The target is an EthD family reductase from Pseudomonadota. The binder, a nanobody, sits across a helical stretch and the loop and strand beside it.

Target sequence: MIRITGTYVWREGARFDHETYEREHMALTRELLTPLGLTRLEAERFLHPKGPRAGEPVAATNAYFASLEQAQAALAQAGAQLAAHVAQYTDLQPQLRLSQLTSIA

Starting nanobody: QVQLQESGGGLVQPGGSLRLSCAASGFTFSSASMSWVRQAPGEGREWVSVISPNGGSTYYVDSVKGRFTIARDNVKNTLYLLMDSLKSDDTAVYYCAKWSLDLGLNYFFYWGQGTQVTVSS

All structures and binding outcomes here are predictions, with no measurements behind them. Numbering runs sequentially along each chain rather than by an antibody scheme.

Initially, the nanobody's framework Trp47, CDR2 and CDR3 cover the target's helical stretch from Leu75 to Ala84. CDR3 also reaches the target's loop and strand from Gln93 to Leu98.

Q: What do the CDR3 mutations L101I, N106S and Y107W do?

A: Predicted binding is improved, and this variant becomes the running best. Ile101 keeps leucine's contact with target Leu75, while position 106 still has no stable partner. Trp107 covers the same target residues as tyrosine (Ala83, Gln93, Pro94 and Leu96), but hydrogen-bonds to the Pro94 backbone instead of Gln93. The broader ring may suit this patch, though no mutation is tested alone.

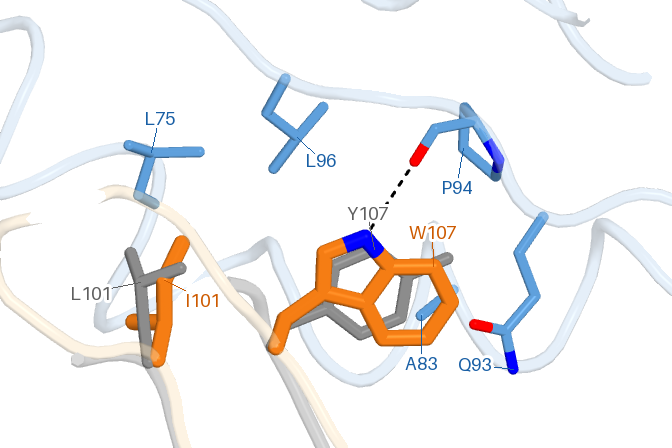
Y107W and L101I (old side chains gray, new orange) beside target Leu75, Ala83, Gln93, Pro94 and Leu96 (blue). Each close-up shows one of several predicted models, with close polar atoms joined by dashes; the discussion ignores those that don't recur across predictions.

Q: What about S33Y in CDR1, T58N in CDR2 and I101A in CDR3?

A: This is a much poorer predicted binder, and it cannot be placed reliably. Tyrosine may not fit where Ser33 hydrogen-bonds to the target's Ala76 backbone, and alanine offers target Leu75 less surface. Thr58 has no lasting contact to lose.

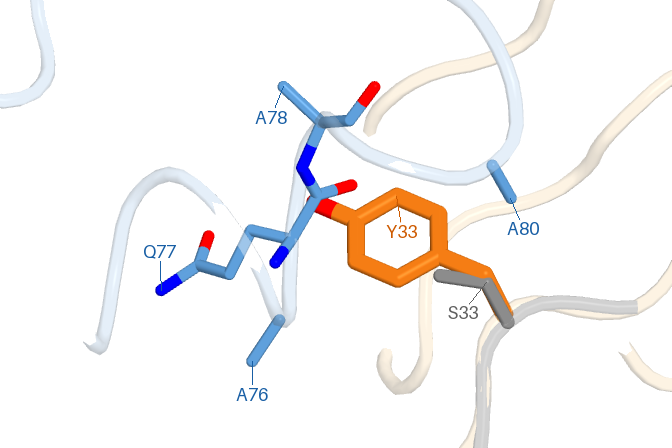
S33Y, overlaid on the earlier pose, near target Ala76, Gln77, Ala78 and Ala80.

Q: How do V50A and Y59T in CDR2 fare with L105H in CDR3?

A: Predicted binding is reduced, and the pose is uncertain. Smaller side chains probably lose the packing of Val50 on target Ala80 and Gln81, and of Tyr59 on Gln81. Histidine also adds polarity where leucine lies against target Leu96, Arg97 and Leu98.

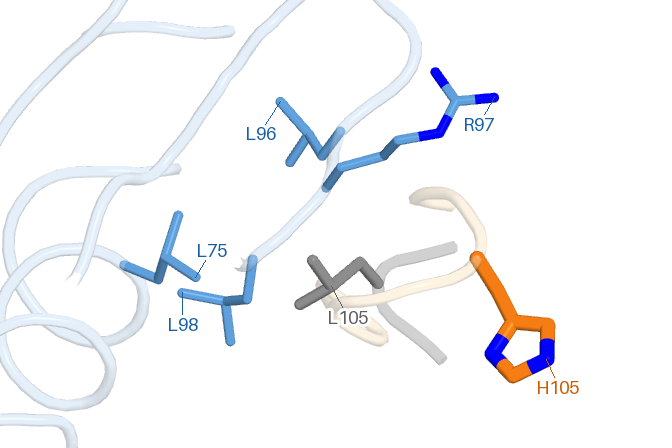
L105H, overlaid on the earlier pose, with target Leu75, Leu96, Arg97 and Leu98.

Q: What does S33V in CDR1 do alone?

A: It greatly reduces predicted binding and leaves no dependable pose. Valine lacks the hydroxyl that serine can offer the target's Ala76 backbone, and its branching may crowd the helix.

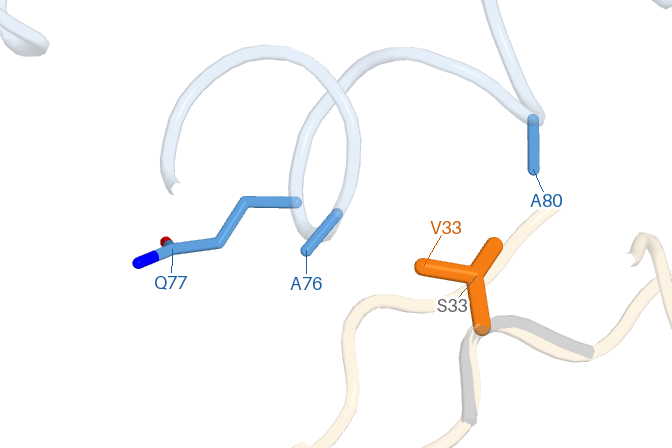
S33V, overlaid on the earlier pose, beside target Ala76, Gln77 and Ala80.

Q: What follows from W99F and N105L's starting position changing to asparagine, L105N, both in CDR3?

A: The variant is a much better predicted binder and becomes the running best. Phe99 covers target Gly79, Ala80 and Ala83, as tryptophan does. Position 105 trades its packing on the target strand for a backbone-to-backbone hydrogen bond with Leu96.

Nearby, binder Gly104 also bonds to that backbone, Leu103 reaches target Leu98, and Ser106 takes over from Trp107 in bonding to the target's Pro94 backbone. This pairing of CDR3 with the strand plausibly explains the gain, but neither mutation can be credited alone.

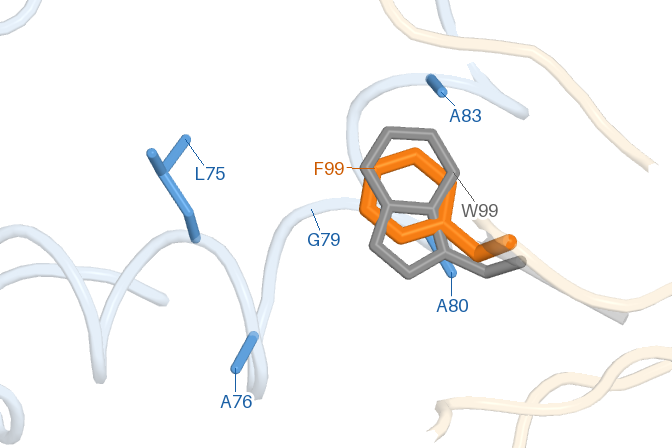
W99F beside target Leu75, Ala76, Gly79, Ala80 and Ala83.

Q: How does S52Y in CDR2 fare?

A: Predicted binding is sharply reduced. Serine only grazes target Gln77, whereas tyrosine rests on it and hydrogen-bonds to target Gln81. Binder Val50 loses its contact with Gln81, however, so the bulky ring may disturb more useful packing.

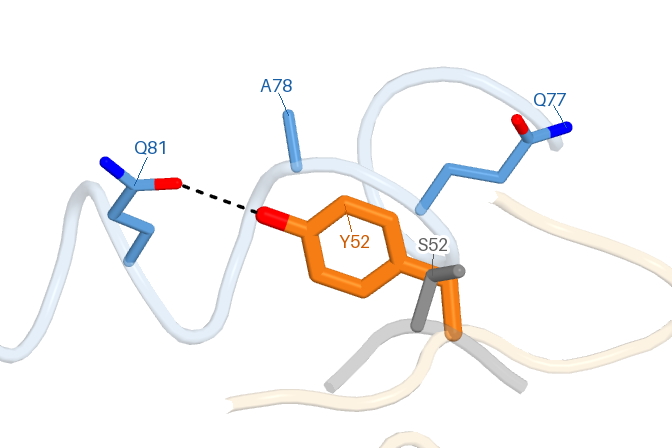
S52Y with target Gln77, Ala78 and Gln81.

Q: What happens with S33V and S35M in CDR1, plus L103W in CDR3?

A: The result is a far poorer predicted binder. Val33 touches target Gln72 and Ala76 but loses serine's hydrogen bond. Position 35 goes from brushing target Ala80 to lying against Ala76, and Trp103 adds target Arg97 to leucine's contacts. The pose shifts, separating binder Trp47 from target Ala84 and Val50 from target Gln81. The added packing apparently cannot replace the original fit.

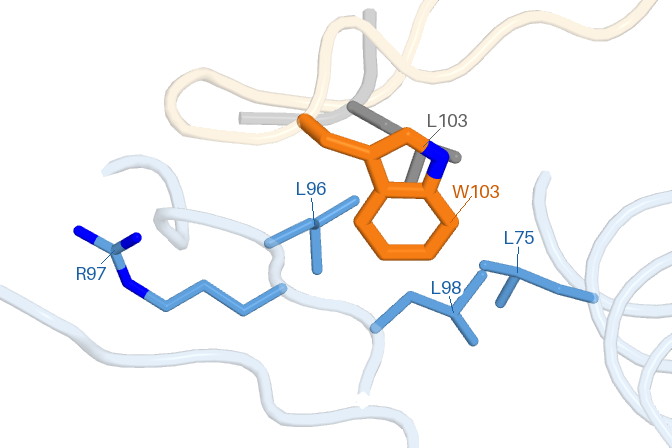
L103W near target Leu75, Leu96, Arg97 and Leu98.

Q: What is the effect of W107N in CDR3?

A: Predicted binding is reduced. Tryptophan lies on the target's hydrophobic Ala83, Val86, Pro94 and Leu96, while small, polar asparagine finds no lasting contact. The nanobody shifts, and its Gly104 loses the backbone bond to target Leu96.

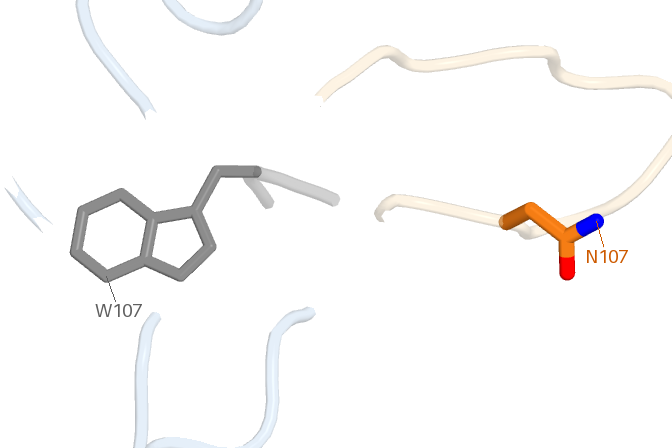
W107N, with the old binder overlaid on the new pose.

Q: And Y59H in CDR2?

A: It makes a much poorer predicted binder. Histidine keeps tyrosine's contact with target Gln81 and adds target Leu32, while binder Pro53 leaves target Gln77. These modest changes do not explain so large a drop.

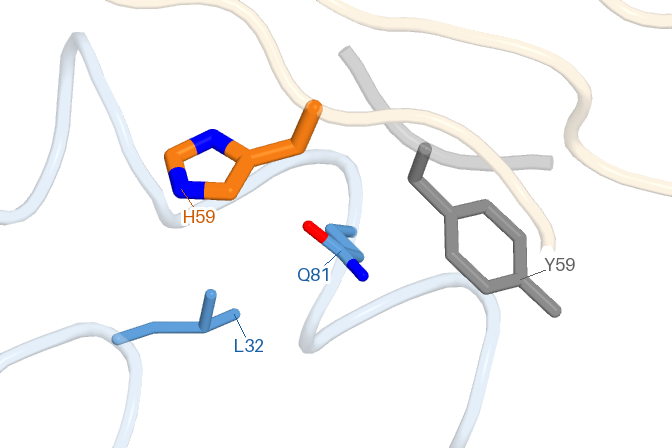
Y59H beside target Leu32 and Gln81.

Q: What do F99Y, N105L and W107Y do together in CDR3?

A: Predicted binding is greatly reduced. Tyr99 loses target Ala83, Tyr107 loses target Val86, and Leu105 returns to lying against the strand. Binder Gly104 no longer bonds to target Leu96, and Leu103 leaves target Leu98, suggesting that the strand pairing comes undone.

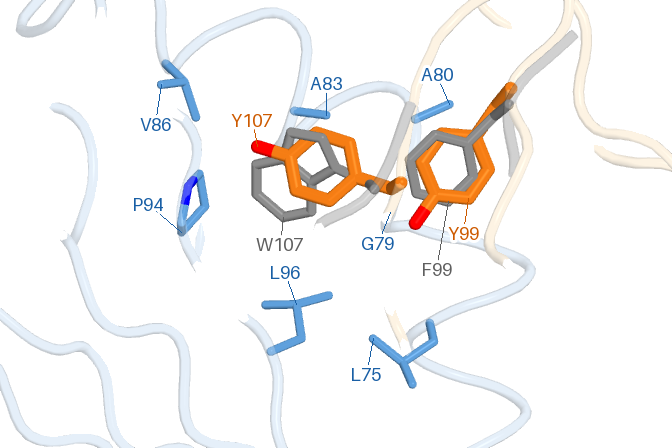
W107Y and F99Y with target Gly79, Ala80, Ala83, Val86, Pro94 and Leu96.

Q: How does S106M in CDR3 turn out?

A: This variant is a far poorer predicted binder. Methionine still touches target Gln93 but loses serine's hydrogen bonds to it and to the Pro94 backbone. Binder Leu103 also leaves target Leu98, so the small hydroxyl probably helps anchor the loop.

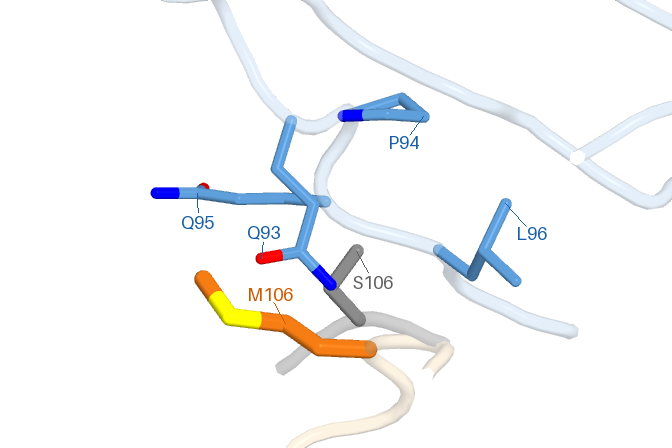
S106M beside target Gln93, Pro94, Gln95 and Leu96.

Q: What about W107I in CDR3?

A: Predicted binding is strongly reduced, with no trustworthy pose. Hydrophobicity alone seems insufficient: branched isoleucine probably cannot span the target's helix and loop as the flat indole does.

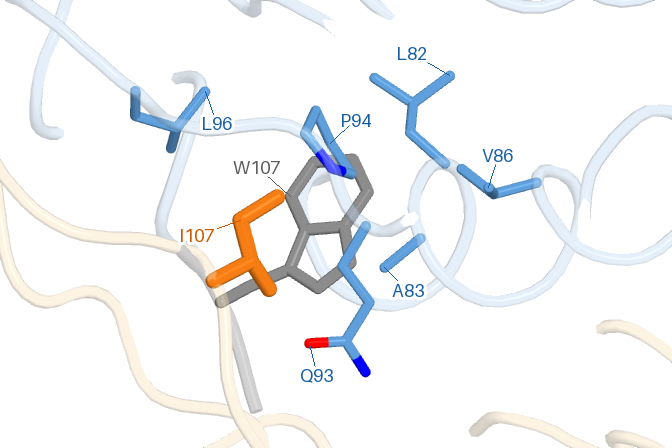
W107I among target Leu82, Ala83, Val86, Gln93, Pro94 and Leu96.

Q: What comes of G55P in CDR2 with N105L in CDR3?

A: Predicted binding is essentially unchanged, and the running best stays. Position 55 gains a backbone hydrogen bond to target Gln77, which now also bonds to binder Ser52. Leu105 keeps asparagine's backbone bond with target Leu96, so that bond does not require the asparagine side chain.

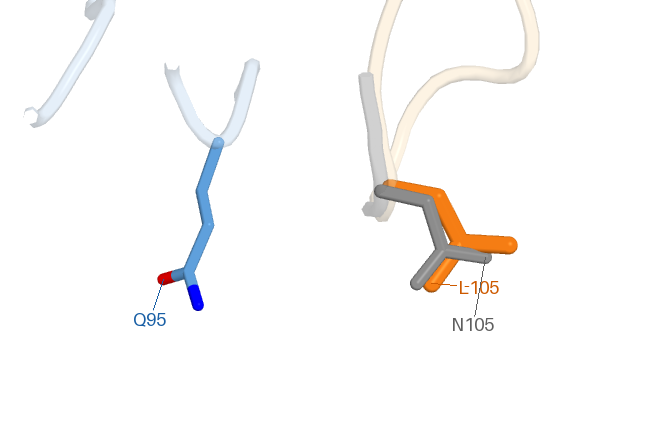
N105L near target Gln95.

Q: How do the CDR3 mutations F99E, G104L and S106R fare?

A: They give a much poorer predicted binder whose placement is unresolved. Glutamate brings charge to where phenylalanine covers target Gly79, Ala80 and Ala83. Leucine and arginine may disrupt the hydrogen bonds that glycine and serine make along target Gln93 to Leu96.

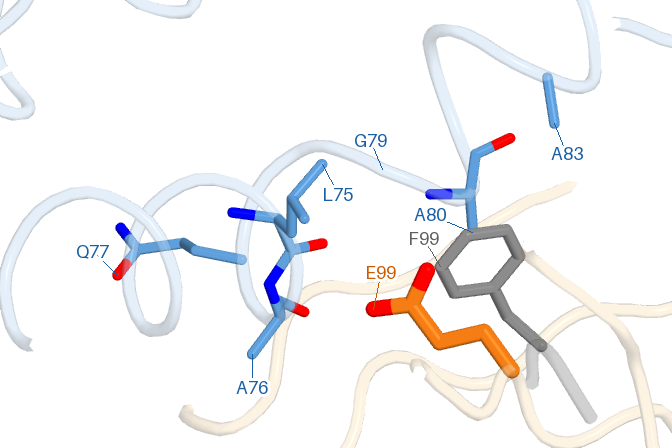
F99E with target Leu75, Ala76, Gln77, Gly79, Ala80 and Ala83.

Q: What does F109Y in CDR3 do?

A: Predicted binding is improved, and the mutation joins the running best. Phenylalanine rests against target Ala80 and Ala83, whereas tyrosine only skims these and Ala84. The contacts do not explain the gain.

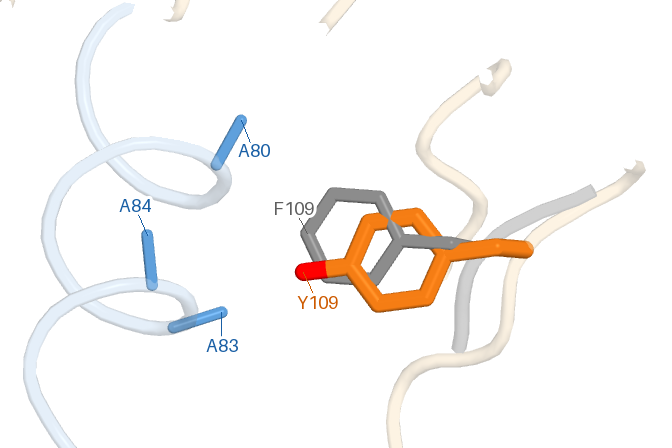
F109Y beside target Ala80, Ala83 and Ala84.

Q: What about S33N in CDR1 with F99N and Y109I in CDR3?

A: Predicted binding is heavily reduced, and no clear pose emerges. Asn33 may not reproduce serine's bond to target Ala76, and Asn99 removes the ring covering the helix. Ile109 replaces another aromatic residue, though one in only light contact.

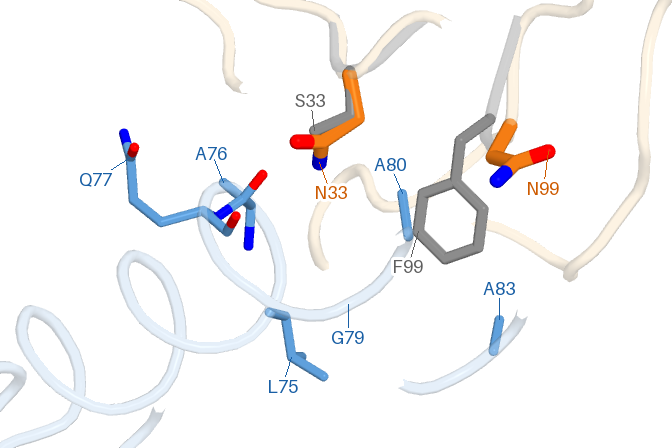
F99N and S33N, overlaid on the earlier pose, near target Ala76, Gly79, Ala80 and Ala83.

Q: What happens with S33P in CDR1, P53L in CDR2 and Y109R in CDR3?

A: The variant is a far poorer predicted binder, without a reliable pose. Pro33 cannot donate a hydrogen bond to target Ala76. Leu53 may crowd the spot where proline meets target Ala76 and Gln77, and Arg109 puts charge near the target's alanines.

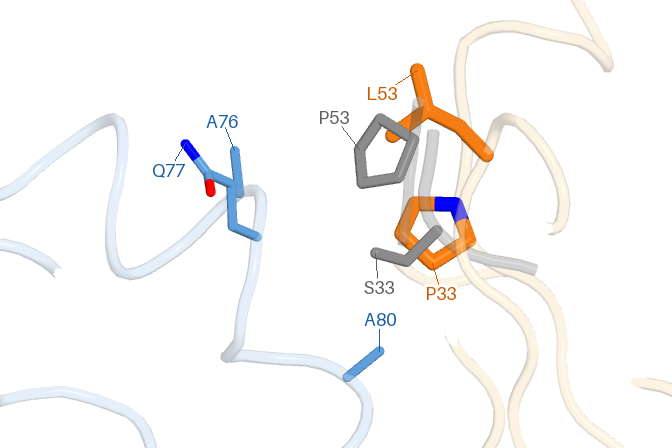
S33P and P53L beside target Ala76, Gln77 and Ala80.

The overall best design carries W99F, L101I, L105N, N106S, Y107W and F109Y. It is a much better predicted binder than the start, with a confidently modelled interface.

Final sequence: QVQLQESGGGLVQPGGSLRLSCAASGFTFSSASMSWVRQAPGEGREWVSVISPNGGSTYYVDSVKGRFTIARDNVKNTLYLLMDSLKSDDTAVYYCAKFSIDLGNSWFYYWGQGTQVTVSS

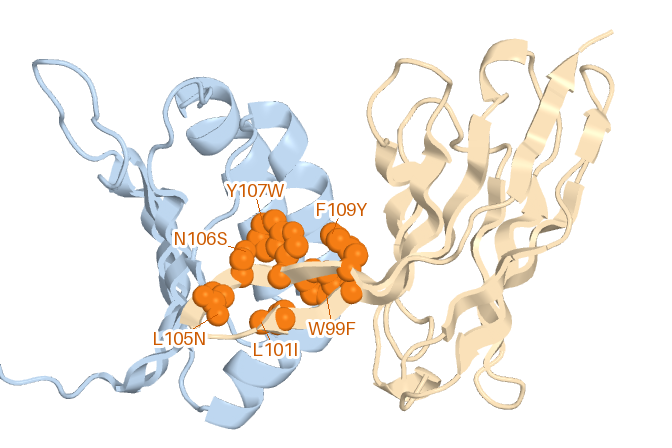
The final complex, with the target pale blue, the nanobody pale orange and side chains that differ from the start as orange spheres.

Against this target, the predictions favor a binder that covers the alanine-rich helix with nonpolar side chains while pairing its CDR3 backbone with the strand. Binder Phe99 and Trp107 supply aromatic surfaces, and Ile101 and Leu103 meet target leucines. Positions 104 and 105 bond through their backbones, with some side-chain freedom at 105. Small hydroxyl-bearing serines suit positions 33 and 106, and tyrosine is favored at 59 and 109, while Trp47, Val50 and Pro53 complete the helix contacts.

The predictions disfavor losing either serine, adding a bulky ring at 52 or removing the ring at 107. Polar replacements at 99 also look unfavorable, though they appear only alongside other mutations.